Target, a Pseudomonas protein-glutamate methylesterase: MVVIGTSSGGLVALREMFGAMPEDFNAPIAITMHIGDRSLLPELLSTASPFPARFAKEGDLLIPGAVLIAPPGSHLLIGNGVVHLGHGAKENYCRPAIDPMFRSAAFSYRERAIAVLLTGELDDGTVGAQAVKSCGGVVVVQDPAEAESPSMPRSALDFFQVDHCLKLRAISPQLSELIRTSSERPNKNVS

Starting nanobody, numbered sequentially along the chain: QVQLQESGGGLVQAGGSLRLSCAASGRTDSLRTVGWFRQAPGKEREFVATVFLSSGSTVYADFVKGRFTLSRDNAKNMVYLQMNSLKPEDTAVYYCGADVGPWPGTTEEFYDYWGQGTQVTVSS

In silico complex, binder last:
């Protein structure tokens, strides 16, 4: 499963990343972008993506070939392949926030989780991405040198050892390789 | 146009078993998931389980705890809910729902077609 966190500059980054993504990308995708009360993010992503995108609803199933986006005012939480909308306190002064989504994906998907941090301000997503890595998942960050707002990817790089630091154009190919390699490996710990 | 018909409900003692069937007819080639919900008197419909017709992958509500098994037979356009170790709290009308949209889920608004329901009564 792929979970993506971003903020300032995120729409342009997401559109470029999805424009390079293959139609047969075999993993669910969930996104948290810091957004206001209203957003055209789903519509704008759908025009650049091989996949339909919309705001997540309580009970949404996480499937390949679809993109679910944290809605305004709710955290996107992941449990047993299902989306849950959290209406608890703001985290990092935000709701939706990136850390709760990443943390829930880490616990639910373990080594099958891939966290991506793109352009954004401040440090939301850093602690959640560390949780993904600690649970056996993979962390990819956008190269801060190219990011419109470098603080978010740089925060993760400063806080722990990420697996990949890549220019934006290289992220979709890397995600495709990570997903292909994971699906070819025997599942070690199914219990 | 899809029609769904449940069968296999009835009265059973606690600890017993029942097998519910959902027969789909009409334009069934567009169906993505078929699921089961239940409704006890005075309560809202509650998700029980769903199956992806293409892959056979299943999702169960937490209260199922391995007691129910969902399966499909695409050649017959049938979905089966095997219910074992039944408890009095499983007493409800069980509904089959089918989803054709691009967005599968575990709440009733995700499902486009519904059957009439079949009563399951578990006596203590």
């Amino acid at each position: 499963m792929v979970v993506i966190g971003t903020s300032s500059g995120g729409l342009v980054a997401l559109r470029e990343m999805f424009g390079a993504m293959p139609e047969d990308f075999n993993a669910p995708i969930a996104i948290t972008m810091h957004i206001g009360d209203r957003s055209l993010l789903p519509e704008l992503l759908s025009t650049a993506s091989p996949f339909p995108a919309r705001f997540a609803k309580e009970g949404d199933l996480l499937i390949p070939g679809a993109v679910l986006i944290a809605p305004p005012g709710s955290h996107l939480l992941i449990g047993n392949g299902v989306v849950h909308l959290g209406h608890g306190a703001k985290e990092n002064y935000c709701r939706p926030a990136i850390d709760p989504m990443f943390r829930s994906a880490a616990f639910s998907y373990r080594e099958r989780a891939i966290a991506v941090l793109l352009t954004g301000e401040l440090d939301d997503g850093t602690v959640g991405a560390q949780a993904v890595k600690s649970c056996g998942g993979v962390v990819v960050v956008q190269d801060p040198a190219e990011a419109e707002s470098p603080s978010m990817p740089r925060s993760a790089l400063d806080f722990f050892q990420v697996d990949h630091c890549l220019k934006l154009r290289a992220i979709s190919p890397q995600l495709s390789e990570l997903i292909r390699t994971s699906s070819e490996r025997p599942n070690k710990n199914v219990s | 146009q899809v029609q769904l018909q449940e069968s296999g409900g009835g009265l059973v003692q606690a600890g017993g078993s029942l097998r519910l069937s959902c027969a789909a007819s009409g334009r069934t080639d567009s169906l993505r998931t078929v699921g089961w919900f239940r409704q006890a008197p005075g309560k809202e419909r509650e998700f029980v389980a769903t199956v992806f017709l293409s892959s056979g992958s299943t999702v169960y509500a937490d209260f199922v705890k391995g007691r129910f098994t969902l399966s499909r037979d695409n050649a017959k356009n049938m979905v089966y809910l095997q219910m074992n170790s039944l408890k009095p709290e499983d007493t409800a009308v069980y509904y089959c729902g089918a989803d054709v949209g691009p967005w599968p889920g575990t709440t009733e608004e995700f499902y486009d077609y519904w059957g009439q329901g079949t009563q399951v009564t578990v006596s203590s």

All structures and binding outcomes here came from computer prediction, and none was measured experimentally.

## Step 1: Thr106Asn and Phe110Met

Thr106Asn with Phe110Met, both in CDR3, scored far below the starting design, which remained the reference. Thr106 had hydrogen-bonded to the backbone of target Gly59 and rested against Leu61 and Val82, while Phe110 had covered target Gly59 and Asp60. The variant had no reliable pose, and the two effects could not be separated.

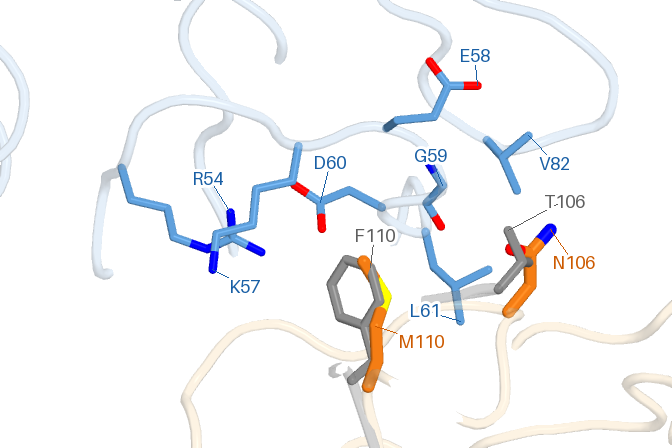
Thr106Asn and Phe110Met near target Gly59, Asp60 and Leu61, with old side chains gray, new ones orange and target residues blue. Here and below, any dashes link polar atoms that lie close in one sampled model; the text follows the consensus of the predictions, so the two can differ.

## Step 2: Thr50Lys and Phe110Trp

Thr50Lys in CDR2 with Phe110Trp was a much poorer predicted binder and could not be docked confidently. Thr50 had only grazed target Leu61. A charge beside that leucine, or a larger ring over target Gly59 and Asp60, may have fitted badly.

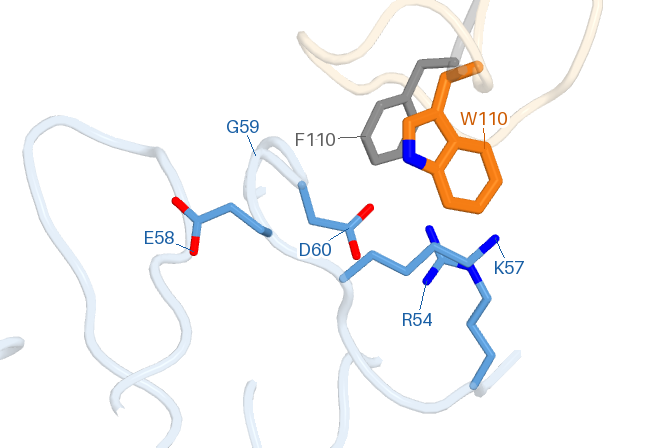
Phe110Trp, overlaid on the earlier pose, near target Gly59 and Asp60.

## Step 3: Gly105Asn and Thr106Ile

Gly105Asn and Thr106Ile in CDR3 outperformed the reference in silico and replaced it. Where glycine had made only glancing contact, Asn105 lay against target Gly59 and Asp60 and hydrogen-bonded to Asp60 and the Glu58 backbone. Ile106 gave up threonine's side-chain hydrogen bond but kept the backbone one to target Gly59, packing against that residue, Leu61 and Val82. Binder Phe110 lost its contacts. The pair plausibly suited a loop offering polar groups beside hydrophobic ones.

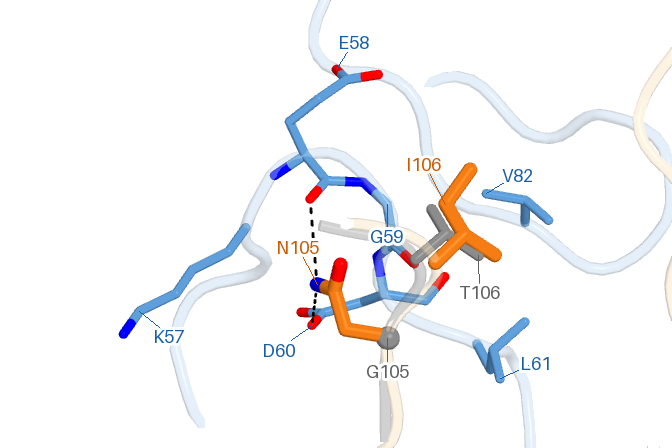
Gly105Asn and Thr106Ile beside target Glu58 to Leu61 and Val82.

## Step 4: Pro102Met

Pro102Met in CDR3 ranked lower than the reference, with an uncertain pose. The proline had no consistent target contact, so its rigidity may have helped position the neighbouring binder residues Trp103 and Pro104.

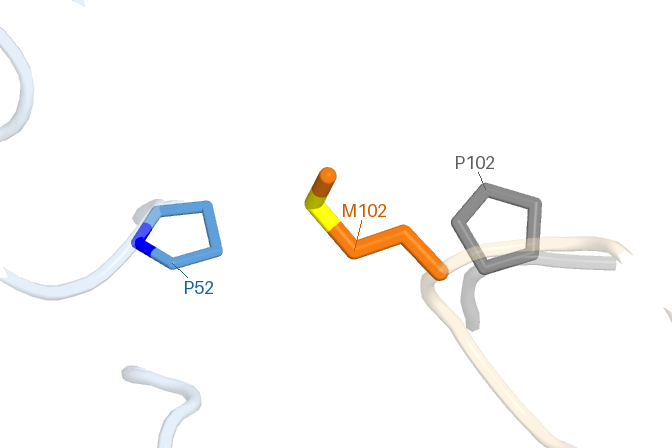
Pro102Met near target Pro52.

## Step 5: Leu31Ile and Asp99Gly

Leu31Ile in CDR1 with Asp99Gly in CDR3 was superior by the score and became the reference. Neither position touched the target steadily before or after. Binder Val59 gained contact with target Val82, while Phe52 and Ile106 lost theirs with target Leu61. These shifts did not explain the gain, which may have involved loop shape.

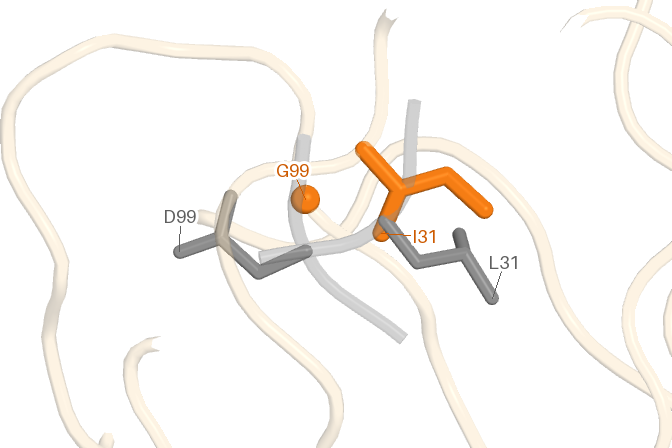
Leu31Ile and Asp99Gly, with no target residue close enough to draw.

## Step 6: Phe52Val and Ile106Pro

Phe52Val in CDR2 with Ile106Pro underperformed badly in silico, leaving no dependable pose. Valine may have been too short to replace the ring against target Ile63. Proline, which lacks a backbone NH, could have disrupted the main-chain pairing with target Gly59.

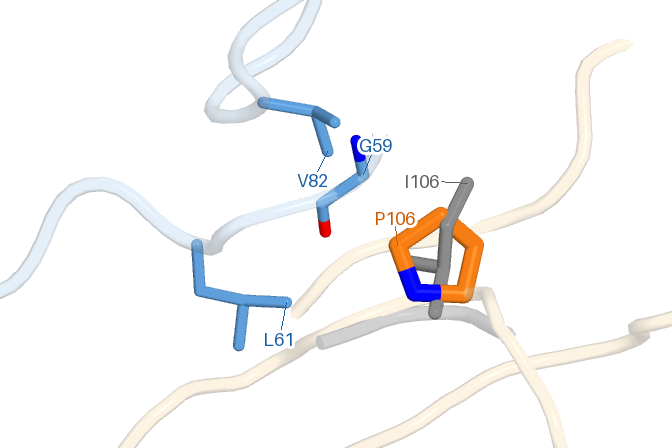
Ile106Pro, overlaid on the earlier pose, near target Gly59, Leu61 and Val82.

## Step 7: Ser55Tyr and Val59Thr

The CDR2 pair Ser55Tyr and Val59Thr ranked far lower, and its placement was uncertain. Ser55 had made no steady contact, whereas Val59 had rested on target Leu61 and Val82. Threonine's hydroxyl may have suited that greasy patch poorly, though the bulky tyrosine could also have interfered.

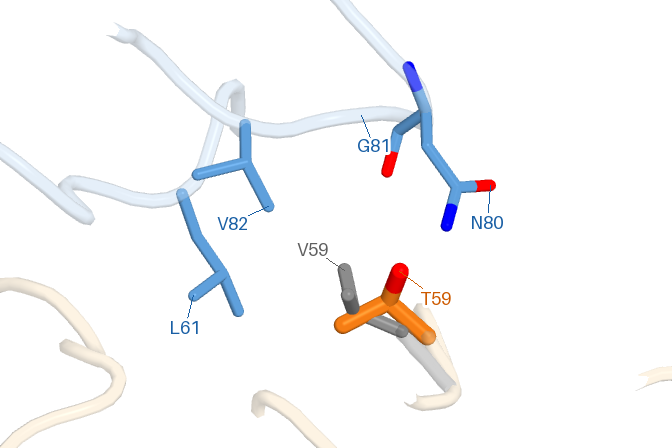
Val59Thr, overlaid on the earlier pose, near target Leu61 and Val82.

## Step 8: Ser57Ile

Ser57Ile in CDR2 gave a better predicted binder and was carried forward. Serine had only brushed target Ile63 and Pro64, but isoleucine packed against both, probably burying more of their nonpolar surface.

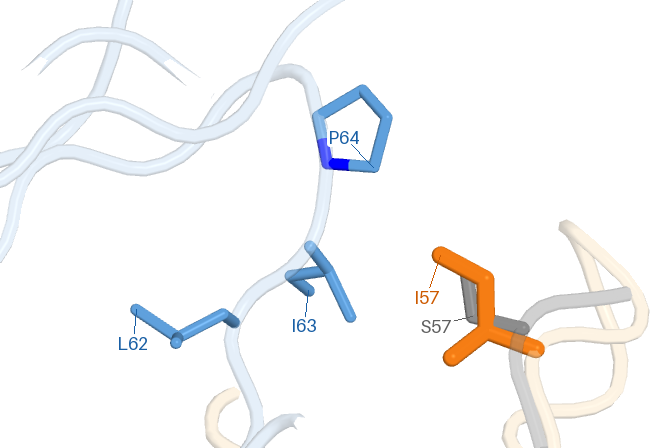
Ser57Ile beside target Leu62, Ile63 and Pro64.

## Step 9: Pro104Ala

With Pro104Ala in CDR3, the design scored far below the reference. Alanine kept the backbone hydrogen bond and packing with target Leu61 but no longer reached Ile63. The proline ring likely supplied both hydrophobic contact and loop stiffness.

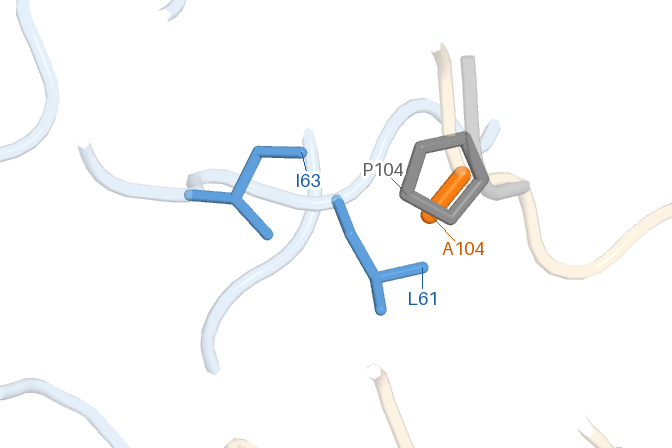
Pro104Ala beside target Leu61 and Ile63.

## Step 10: Ile57Ser and Ile106Ser

Ile57Ser with Ile106Ser was greatly inferior by the score and had no trustworthy pose. The isoleucines had packed against target Ile63 and Pro64, and Gly59 and Val82, respectively. Since the reference from step 5 had tolerated Ser57, the collapse pointed to Ser106, perhaps too small to pack or to brace the loop.

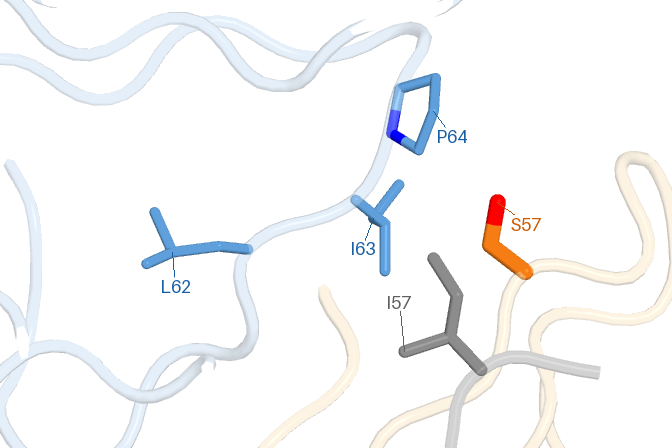
Ile57Ser near target Leu62, Ile63 and Pro64.

## Step 11: Phe52Leu

Phe52Leu produced a far poorer predicted binder. Leucine still met target Ile63, but binder Ile57 lost its contacts with target Ile63 and Pro64. The aromatic ring may therefore have supported its CDR2 neighbour as well as touching the target.

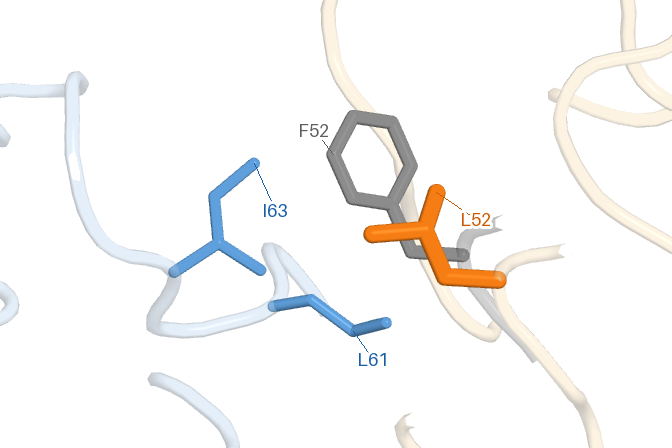
Phe52Leu beside target Leu61 and Ile63.

## Step 12: Pro104Ala and Asn105Gly

Pro104Ala with Asn105Gly underperformed the reference in silico. Ala104 again missed target Ile63, and Gly105 lost the hydrogen bonds to target Glu58 and Asp60. The pose shifted: binder Phe110 returned to target Gly59 and Asp60, and binder Asp62 lost a hydrogen bond to target Asn80. The drop was smaller than with Pro104Ala alone, possibly because glycine let the loop resettle.

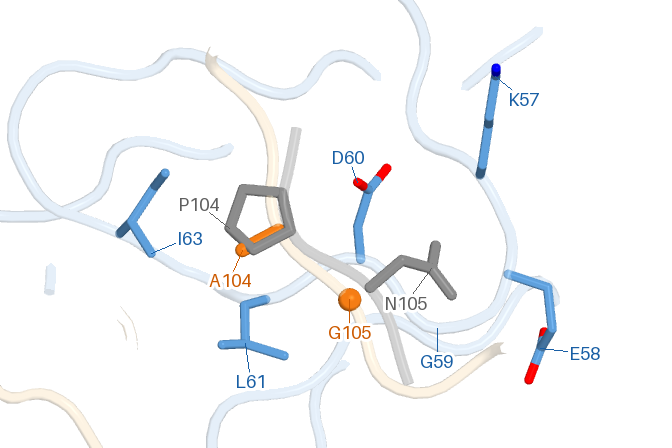
Pro104Ala and Asn105Gly near target Glu58 to Leu61 and Ile63.

## Step 13: Thr33Gln

Thr33Gln in CDR1 scored about level with the reference and was not kept. Neither side chain made lasting contact with the target, consistent with a position outside the interface.

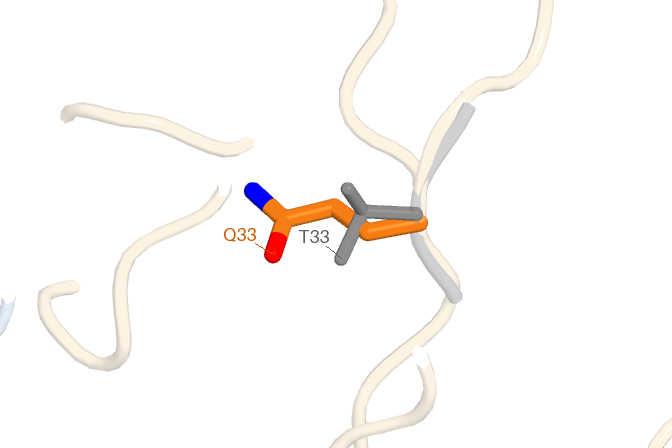
Thr33Gln, with no target residue close enough to draw.

## Step 14: Trp103Phe

Trp103Phe in CDR3 ranked higher and became the reference. Phenylalanine touched the same target residues as tryptophan: Pro52, Ala53, Arg54, Ala66 and Leu68. Elsewhere, binder Ile57, Val59 and Ile106 lost contact with target Pro64, Leu61 and Val82, respectively. The smaller ring may have sat more comfortably on this largely nonpolar strand surface, but the contacts alone did not account for the gain.

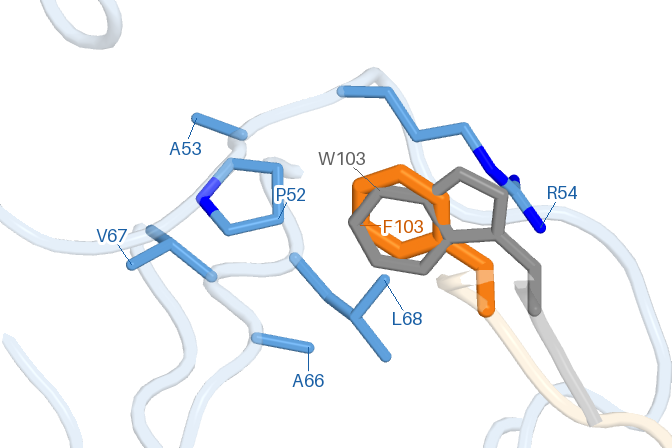
Trp103Phe against target Pro52, Ala53, Arg54, Ala66 and Leu68.

## Step 15: Asn105Arg

Asn105Arg scored far below the reference and yielded no convincing pose. Although arginine might seem to complement target Glu58 and Asp60, it was probably too long to reproduce asparagine's close hydrogen bonds.

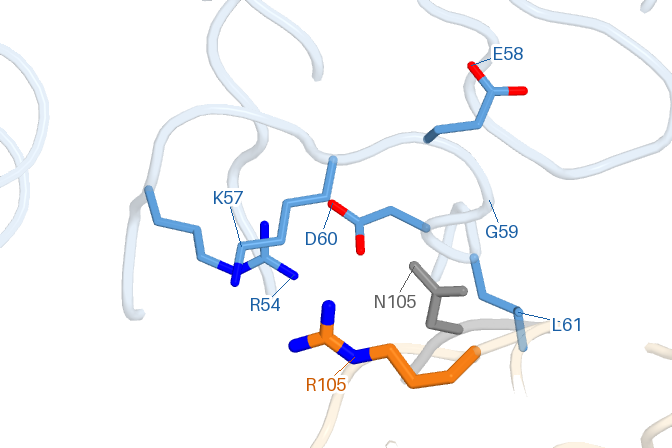
Asn105Arg, overlaid on the earlier pose, near target Glu58, Gly59 and Asp60.

## Step 16: Asn105Lys

Asn105Lys was far inferior by the score, also without a settled pose. As with arginine, positive charge on a long side chain apparently could not substitute for a compact amide against target Glu58, Gly59 and Asp60.

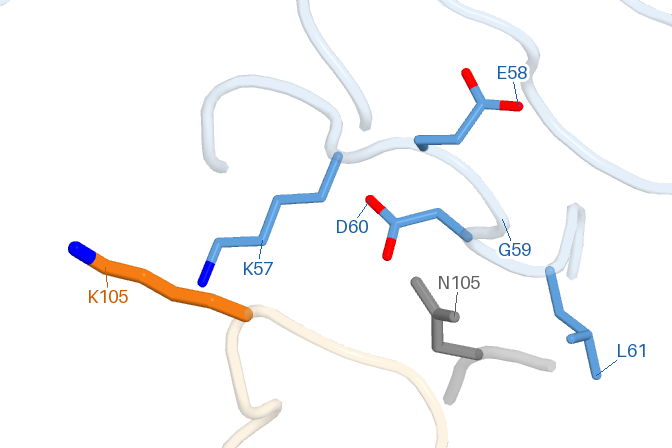
Asn105Lys, overlaid on the earlier pose, near target Glu58, Gly59 and Asp60.

## Step 17: Arg32Thr and Asn105Gln

Arg32Thr in CDR1 with Asn105Gln ranked far lower. Arg32 had skimmed target Ile63, and threonine made no steady contact. Gln105 kept the packing and the hydrogen bond to target Asp60 but missed the Glu58 backbone, although binder Ile57 and Ile106 regained target Pro64 and Val82. Glutamine's extra methylene may have misplaced the amide, but Arg32Thr could have contributed.

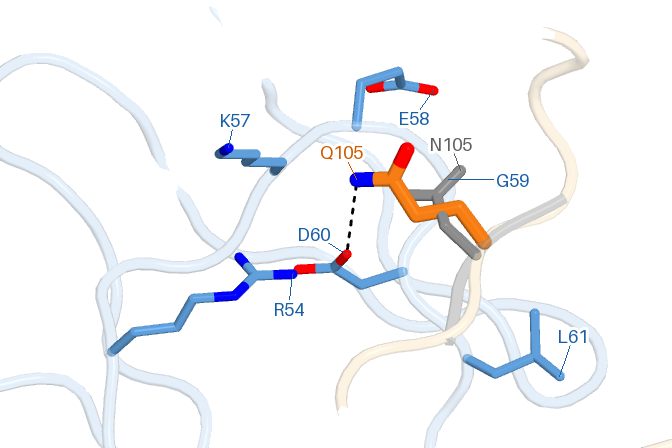
Asn105Gln beside target Glu58, Gly59 and Asp60.

## The resulting design

The best design was the reference from step 14: QVQLQESGGGLVQAGGSLRLSCAASGRTDSIRTVGWFRQAPGKEREFVATVFLSSGITVYADFVKGRFTLSRDNAKNMVYLQMNSLKPEDTAVYYCGAGVGPFPNITEEFYDYWGQGTQVTVSS

It carried Leu31Ile, Ser57Ile, Asp99Gly, Trp103Phe, Gly105Asn and Thr106Ile, and was a far better predicted binder than the start, with a confidently modelled interface.

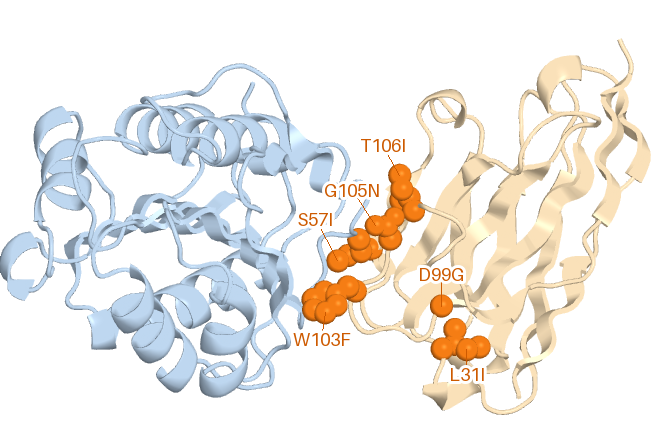
The final complex, with the target pale blue, the binder pale orange and side chains that differ from the start as orange spheres.

## What the predictions favored

Binder residues 103 to 106 formed the core of the interface. The predictions favored phenylalanine over tryptophan at 103, against the target patch from Pro52 to Arg54, Ala66 and Leu68, and proline at 104, against target Leu61 and Ile63. The best design had a short amide at 105 for target Glu58 and Asp60, and a branched side chain at 106. The backbones of 104 and 106 hydrogen-bonded to target Leu61 and Gly59.

In CDR2, the predictions favored nonpolar contact: an aromatic Phe52 and an aliphatic Ile57 on target Ile63, with Val59 on target Gly81 and Val82, and Thr50 on target Leu61.

They disfavored long or positively charged side chains at 105, serine at 106, aliphatic replacements for Phe52, and the loss of either proline at 102 or 104, even though Pro102 made no steady target contact.